Scientist: The target is a dehydrogenase from Legionellaceae: MILNITAEQFPDLTLNAIKSCQNIYQSIDFNFGEDADIAINKTSLEKFINQFKSIHSTHDKPIEGIITLGKMKNVSSDTIKLLLTTEDFVQMLDQKSFLKLIVTSNEIANFVLDNPKLRAKLDGIEPLVDAQKFENSCTARAIMKILLERGFIEPSSYTPGKELEIYKDIWLEPGKVASPEKIASYFCKYNLNVIGVEIRELSKSVRNKYSKDMVITSLYSLFKKEVPIRKKMTLTTLSEADFPEGITSLIIIKAGVLHTLLGKKRHGQFEVTDPWFGDKKIYSGFMDFLEKERKNLGVFFEISQGSQEIFRP

The starting minibinder is: SLEEKLEELFDKSREAGFLPKEAAIVNMVAERDIEEGRELFEKVKGMSDKEREEFLRKLYKKLREDQQ

The predicted pose of the binder on its target:
Amino acid sequence: MILNITAEQFPDLTLNAIKSCQNIYQSIDFNFGEDADIAINKTSLEKFINQFKSIHSTHDKPIEGIITLGKMKNVSSDTIKLLLTTEDFVQMLDQKSFLKLIVTSNEIANFVLDNPKLRAKLDGIEPLVDAQKFENSCTARAIMKILLERGFIEPSSYTPGKELEIYKDIWLEPGKVASPEKIASYFCKYNLNVIGVEIRELSKSVRNKYSKDMVITSLYSLFKKEVPIRKKMTLTTLSEADFPEGITSLIIIKAGVLHTLLGKKRHGQFEVTDPWFGDKKIYSGFMDFLEKERKNLGVFFEISQGSQEIFRP
Amino acid sequence: SLEEKLEELFDKSREAGFLPKEAAIVNMVAERDIEEGRELFEKVKGMSDKEREEFLRKLYKKLREDQQ
Repeated sequence: MILNITAEQFPDLTLNAIKSCQNIYQSIDFNFGEDADIAINKTSLEKFINQFKSIHSTHDKPIEGIITLGKMKNVSSDTIKLLLTTEDFVQMLDQKSFLKLIVTSNEIANFVLDNPKLRAKLDGIEPLVDAQKFENSCTARAIMKILLERGFIEPSSYTPGKELEIYKDIWLEPGKVASPEKIASYFCKYNLNVIGVEIRELSKSVRNKYSKDMVITSLYSLFKKEVPIRKKMTLTTLSEADFPEGITSLIIIKAGVLHTLLGKKRHGQFEVTDPWFGDKKIYSGFMDFLEKERKNLGVFFEISQGSQEIFRP
Repeated sequence: SLEEKLEELFDKSREAGFLPKEAAIVNMVAERDIEEGRELFEKVKGMSDKEREEFLRKLYKKLREDQQ
């Protein structure tokens, strides 16, 4: 049985919890309403937690991970910080919901990164799985792997917390996909050169579908104003020579999905890492990848260079 | 076209609250058989978030093993 609640109901939760005491709920769908900032305070939150702890203890059932957050609107950072500093509430949150709270704003992301207990909880999320931890953080995960491979971060810093540090600096908006302009600015912090290649194979239907998309607008700004363009290329003008051995690239796939892959040519093969799943797939070359996986791509190439390391094969 | 049907299904999955990687798993099935992909979508749409995540995680492991 699923309990659905809205934060505006917090002052009356004792009555609703009495009704729920006759039923053991497997999960709680928790929604924020218009008065969430008034309804949620230390006292009402403690009452809510204690009621469900009491019921579940009596029936020998765990409360860990039983809260799923629904829609979040009209909620202040102070209320979110209260929730995040209430250990029992955080224990009751499922993993997806904890991550959803973190990406509410730059302020909340920074709050989590600066709080040792919260950062430790974040860093403990599937730490042996080399995959993105947030819904739209594929580019942040890919950048973090580039930084590790180039020695800018230690292996001990290759964590979900570091991914969040990168993600908050590159997202278009909190919790959304990365901005190409902000990606380029991020690499400049490490004295890495960003070389953009615009692929003009986007079909008219794809281009029309995404013409209002801030990612597409940012790509054009990046190629015109912010990043040197080595050359404009199409699928018919691309070749294997355009992807030299050992070059690491971010590849943005636009065929109905805004997603970043990490590509590298190694030993004549093209290795693609997908941050969604954390797995690699080997292709016989870059052109083989383009033919097999995504025909109608917007591709953003980045040749990552340390000033001296890039000039050494 | 198949590409248009896959895009439409991915958008429906995202609108239904699926994670991007969950929508991608549904489309891995749909790429082989669009009707199986649509049936999978309807099946997991009726699940809770926890049930859907666990079901698709198990399915993904199976799909990956079949590729090797």

All structures and binding outcomes here are computed predictions, not measurements.

If E7D, K21E and R64N were the only differences from the starting design, would predicted binding stay the same?

Colleague: No, it would decrease. The binder's Lys21, in helix 2, rests against the target's Trp276 and Phe277, while Glu7 and Arg64 only graze the target's Lys209 and Asp279. The variant has no reliable pose. Glutamate may suit those aromatic rings less well than lysine's long hydrocarbon stem, but the changes come together, so none can be singled out.

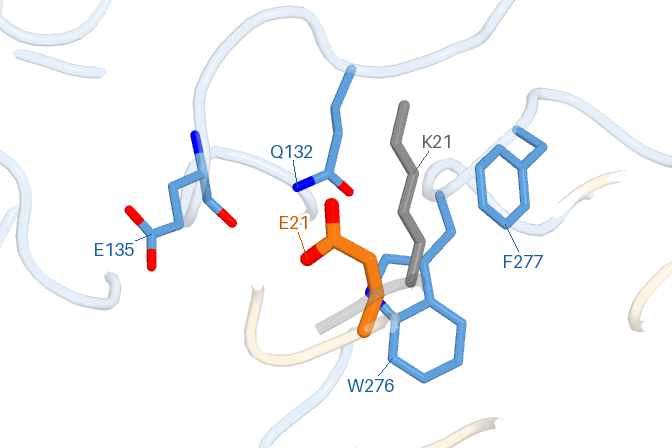
K21E near the target's Glu135, Trp276 and Phe277, with the old side chain gray, the new one orange and target residues blue. Dashes in these pictures mark polar contacts in a single prediction; the text follows the consensus of the predictions, so the two can differ.

Scientist: Do K21A, K50D and Y60L weaken the predicted interaction?

Colleague: Yes, they weaken it, and the placement becomes uncertain. Lys50 has no lasting target contact, but Tyr60, in helix 4, joins Lys21 against the target's Phe277. Smaller side chains at both positions may leave that ring poorly covered.

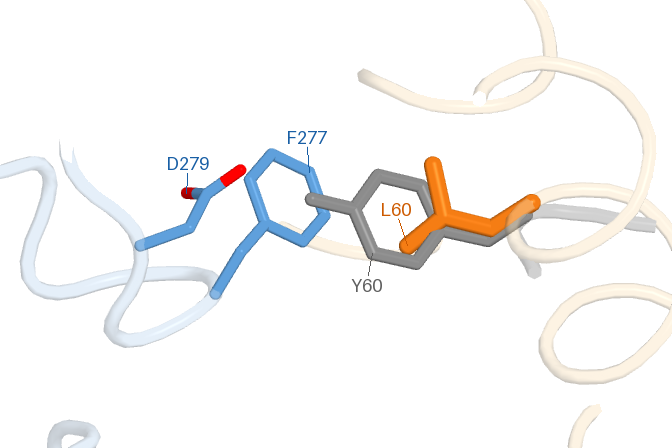
Y60L, overlaid on the earlier pose, beside the target's Phe277 and Asp279.

Scientist: Tell me whether the L2K variant is predicted to gain or lose affinity.

Colleague: It gains predicted affinity, so the working design now carries L2K. Neither leucine nor lysine at this helix 1 position holds a target contact, so the effect looks indirect. The binder shifts: its Gly17 backbone hydrogen-bonds to the target's Lys96, and Tyr60 settles against the target's Asp274, while Asp11 gives up a salt bridge to the target's Lys209.

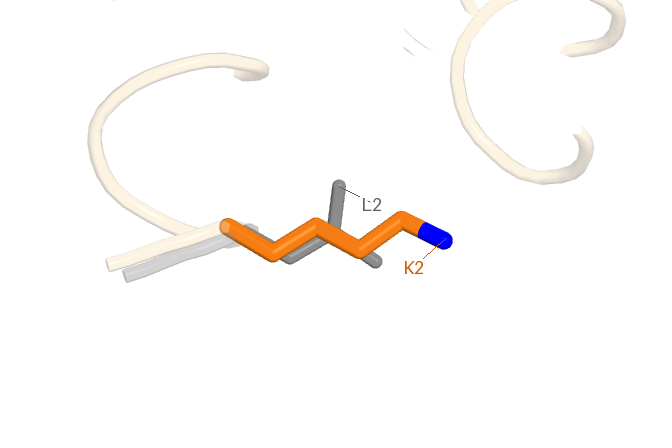
L2K, with the old binder overlaid on the new pose and no target residue close enough to draw.

Scientist: With F10K as the only difference from the working design, would modelled binding hold steady?

Colleague: No, it would fall sharply, with no dependable pose. Phe10, in helix 1, lies against the target's Val257. Valine offers only a nonpolar surface, so a charged lysine is probably a poor substitute for the ring.

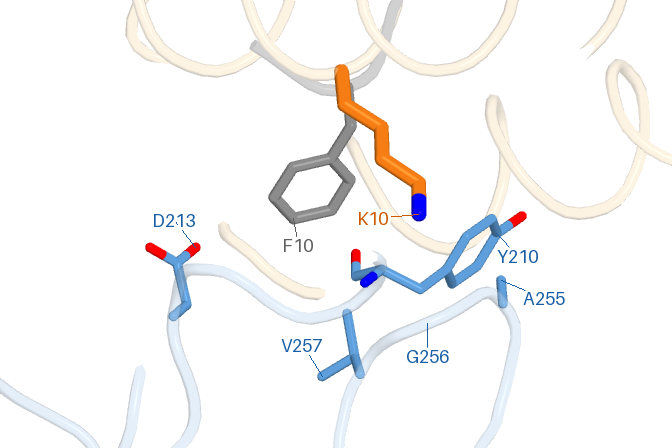
F10K, overlaid on the earlier pose, near the target's Tyr210, Gly256 and Val257.

Scientist: Does R14L weaken the computed interaction?

Colleague: Yes, greatly. Arg14, also in helix 1, forms a salt bridge with the target's Glu135. Leucine cannot pair with a carboxylate, which may be why the binder no longer finds a clear position.

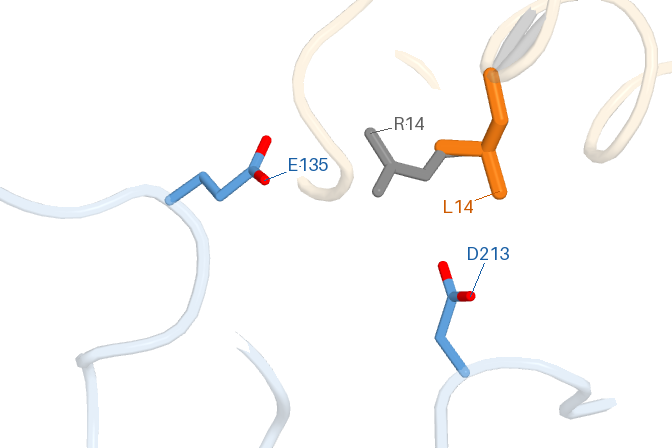
R14L, overlaid on the earlier pose, with the target's Glu135 and Asp213.

Scientist: Is a design with P20R, K21I and R57N expected to gain or lose affinity?

Colleague: It is expected to lose a great deal, and its pose is unresolved. In the working design, Pro20 touches the target's Glu135, and Arg57 leans on its Phe277. Lys21 hydrogen-bonds to the Trp276 backbone besides lying against the aromatic pair. Isoleucine's side chain cannot make that bond, and asparagine has less reach than arginine, so either could contribute.

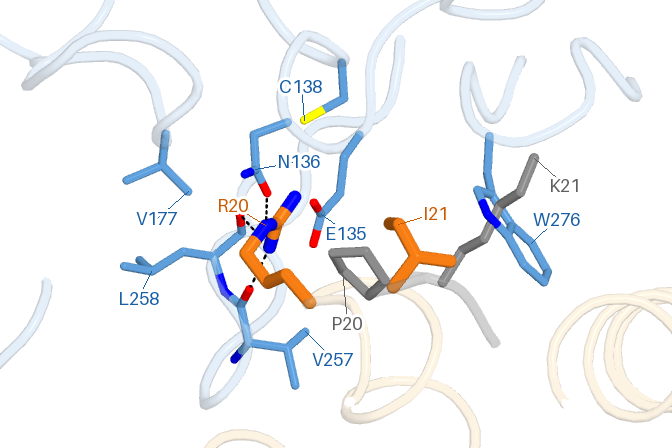
P20R and K21I near the target's Glu135, Asn136, Val257 and Trp276.

Scientist: If K21E, D49E and R57Q were the only differences, would predicted binding remain the same?

Colleague: No, it would drop steeply, leaving no trustworthy pose. D49E keeps the charge that pairs with the target's Lys96, though on a longer arm. The other changes remove positive side chains beside the target's Phe277, and glutamate cannot donate Lys21's hydrogen bond. I suspect those more, without being able to separate them.

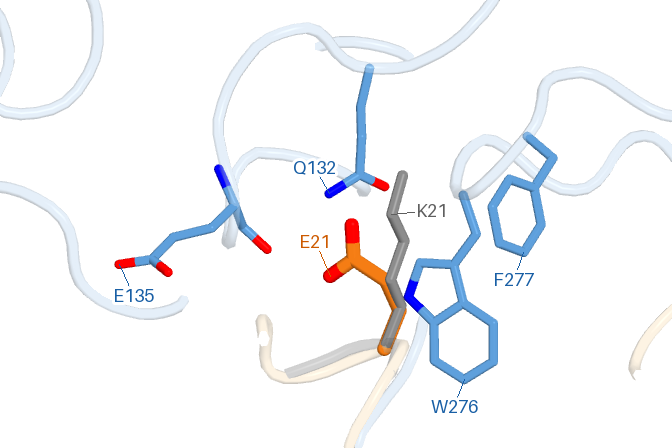
K21E, overlaid on the earlier pose, beside the target's Glu135, Trp276 and Phe277.

Scientist: Do K21S, E53K and Q67I weaken the modelled interaction?

Colleague: Yes, it weakens, and the docking is uncertain. Glu53 only brushes the target's Phe277, and Gln67, in the binder's tail, touches the target's Lys292. Serine is probably too short to do Lys21's job, although the other changes may share the blame.

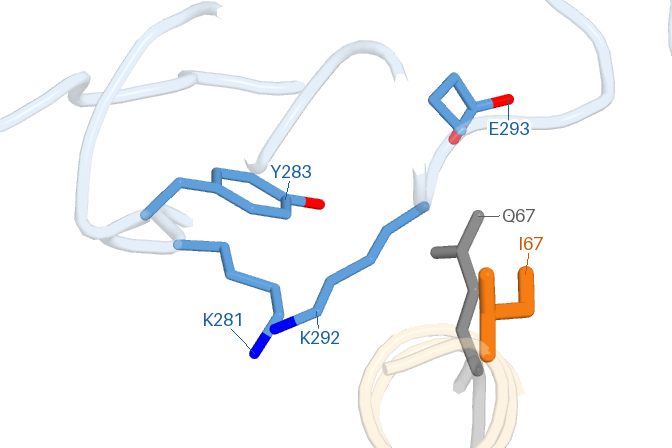
Q67I near the target's Lys281, Tyr283, Lys292 and Glu293.

Scientist: Tell me whether E31Y gains or loses predicted affinity.

Colleague: It loses heavily in the prediction. Glu31, in helix 2, has no stable target contact in the working design, and the tyrosine variant has no convincing pose to inspect. The contacts don't explain this one.

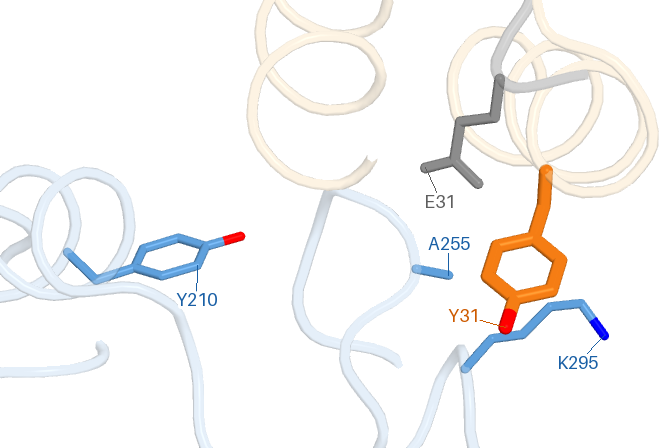
E31Y near the target's Tyr210, Ala255 and Lys295.

Scientist: With P20R alone, would computed binding stay the same?

Colleague: Yes, about the same, so the working design keeps Pro20. Like proline, arginine rests on the target's Glu135. It adds hydrogen bonds to Asn136, to the Leu258 backbone and, through its own backbone, to Glu135, while the binder's Ala24 meets the target's Val257. The cost of ordering and desolvating arginine may offset these gains. This also suggests that K21I or R57N drove the earlier loss involving P20R.

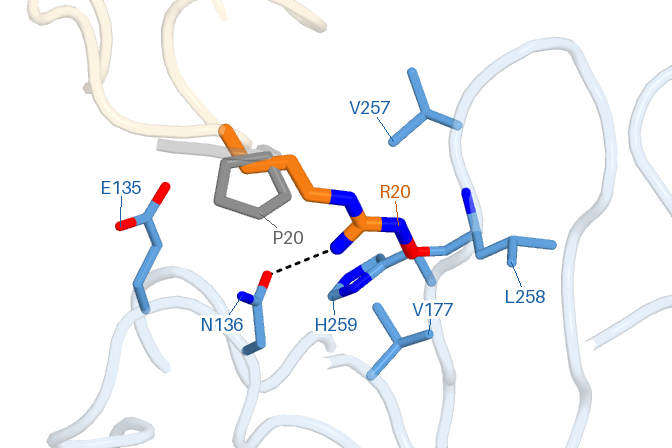
P20R with the target's Glu135, Asn136, Val257 and Leu258.

Scientist: Do D11E, L19V and E53A weaken the predicted interaction?

Colleague: Yes, they do, and no clear pose emerges. Asp11 no longer holds a target contact, and Glu53 is marginal. Leu19, in the loop before helix 2, sits against the target's Glu135. A shorter, branched valine might fit less well there, but that is only one candidate.

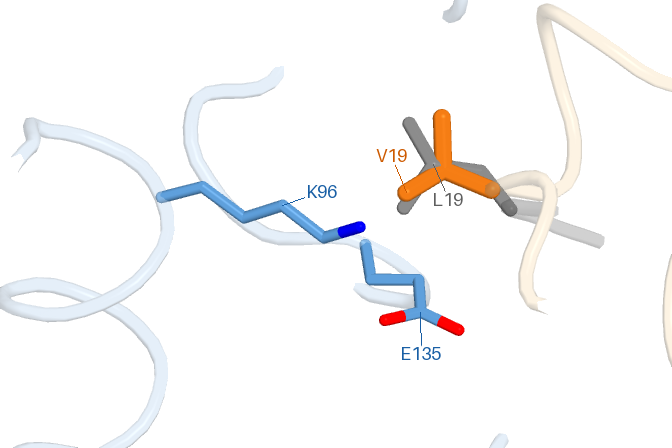
L19V between the target's Lys96 and Glu135.

Scientist: Is the L19P variant expected to gain or lose affinity?

Colleague: It is expected to lose affinity. Proline still touches the target's Glu135, but the binder moves, losing the hydrogen bond from Gly17 to the target's Lys96 and the packing of Tyr60 against its Asp274. Both appeared with L2K. Proline's constrained backbone may reshape the loop enough to undo them.

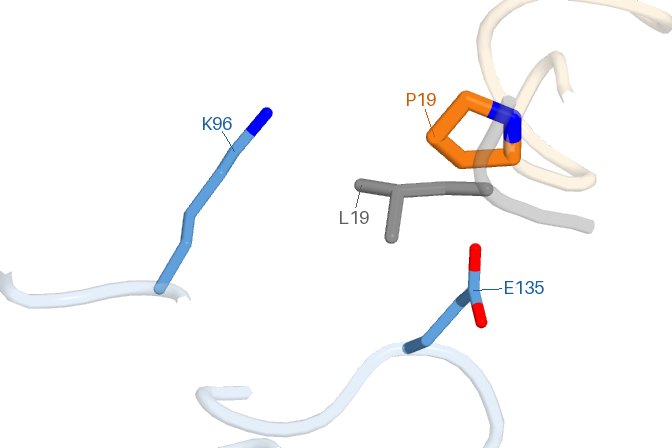
L19P with the target's Lys96 and Glu135.

Scientist: If I25Q, R57M and Y60Q were the only differences, would modelled binding be unchanged?

Colleague: No, it would be far weaker, with no settled pose. Ile25, Arg57 and Tyr60 all press on the target's Phe277. Tyr60 also contacts Trp276 and hydrogen-bonds to Asp274. Polar glutamines in place of an aliphatic side chain and a ring plausibly disrupt this cluster, though each change's share is unknown.

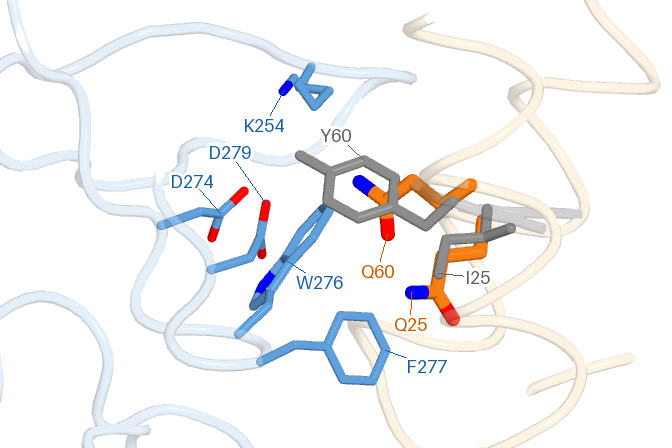
Y60Q and I25Q, overlaid on the earlier pose, near the target's Asp274, Trp276 and Phe277.

Scientist: Does R14M weaken the computed interaction?

Colleague: Yes, severely, and the pose is again unreliable. Methionine is long and flexible but, like leucine, cannot form the salt bridge to the target's Glu135. Together these variants suggest that the position needs arginine's charged end.

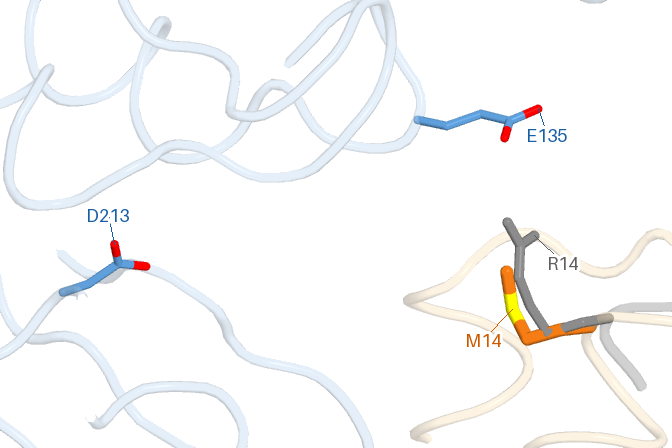
R14M near the target's Glu135 and Asp213.

Scientist: Tell me whether E3Q, P20Q and N27K together gain or lose predicted affinity.

Colleague: They bring a large predicted gain, and all join the working design. Position 3 stays out of contact. Gln20 keeps proline's packing on the target's Glu135, bonds to it through the binder's backbone, and hydrogen-bonds to Asn136. Where Asn27 had no steady partner, Lys27 lies against the target's Gly256 and hydrogen-bonds to its backbone.

The pose shifts, bringing Ala24 onto the target's Val257, Met28 onto its Ala255, and Glu31 into a salt bridge with its Lys254. Arg64 loses a backbone hydrogen bond with the target's Lys281. Arg20 made similar contacts to Gln20 without benefit, which hints at a role for Lys27, but no variant isolates it.

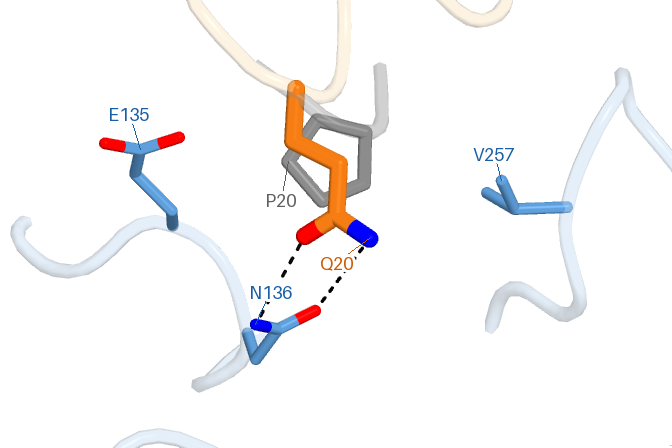
P20Q with the target's Glu135, Asn136 and Val257.

Scientist: Which design is best overall?

Colleague: That last one, carrying L2K, E3Q, P20Q and N27K. It is predicted to bind far better than the start, with a confidently modelled interface: SKQEKLEELFDKSREAGFLQKEAAIVKMVAERDIEEGRELFEKVKGMSDKEREEFLRKLYKKLREDQQ

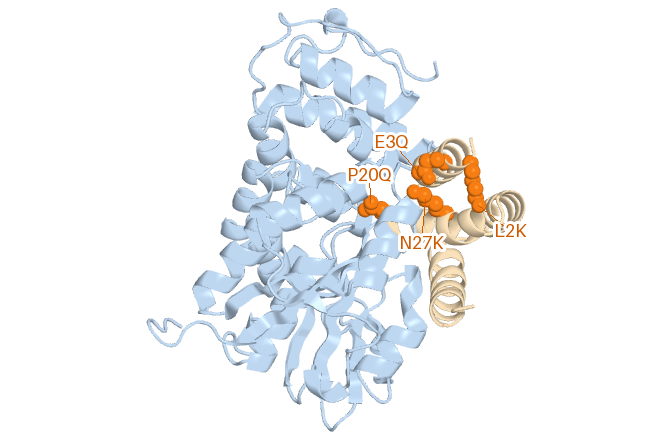
The whole final complex, with the target pale blue, the binder pale orange and side chains that differ from the start as orange spheres.

Scientist: So what does this target want from a binder?

Colleague: The predictions favor Phe10's nonpolar ring against the target's Val257 and Arg14's positive charge at its Glu135. Those have the clearest support from single changes, along with leucine over proline at 19. They also favor surrounding the target's Trp276 and Phe277 with long, basic Lys21 and Arg57, aliphatic Ile25 and aromatic Tyr60, though that evidence comes from combined changes.

In the best model, Gln20 and Lys27 supply hydrogen bonds to the target's loops, and Ala24 and Met28 add nonpolar packing. Charges are also matched: Glu31 meets the target's Lys254, Arg57 and Lys61 meet its Asp279, and Arg64 meets its Asp274 and Glu293. Lys2 appears to help indirectly.

The predictions argue against lysine at 10, nonpolar replacements at 14, proline at 19, tyrosine at 31 and, less certainly, shortening or replacing the side chains around the target's aromatic pair.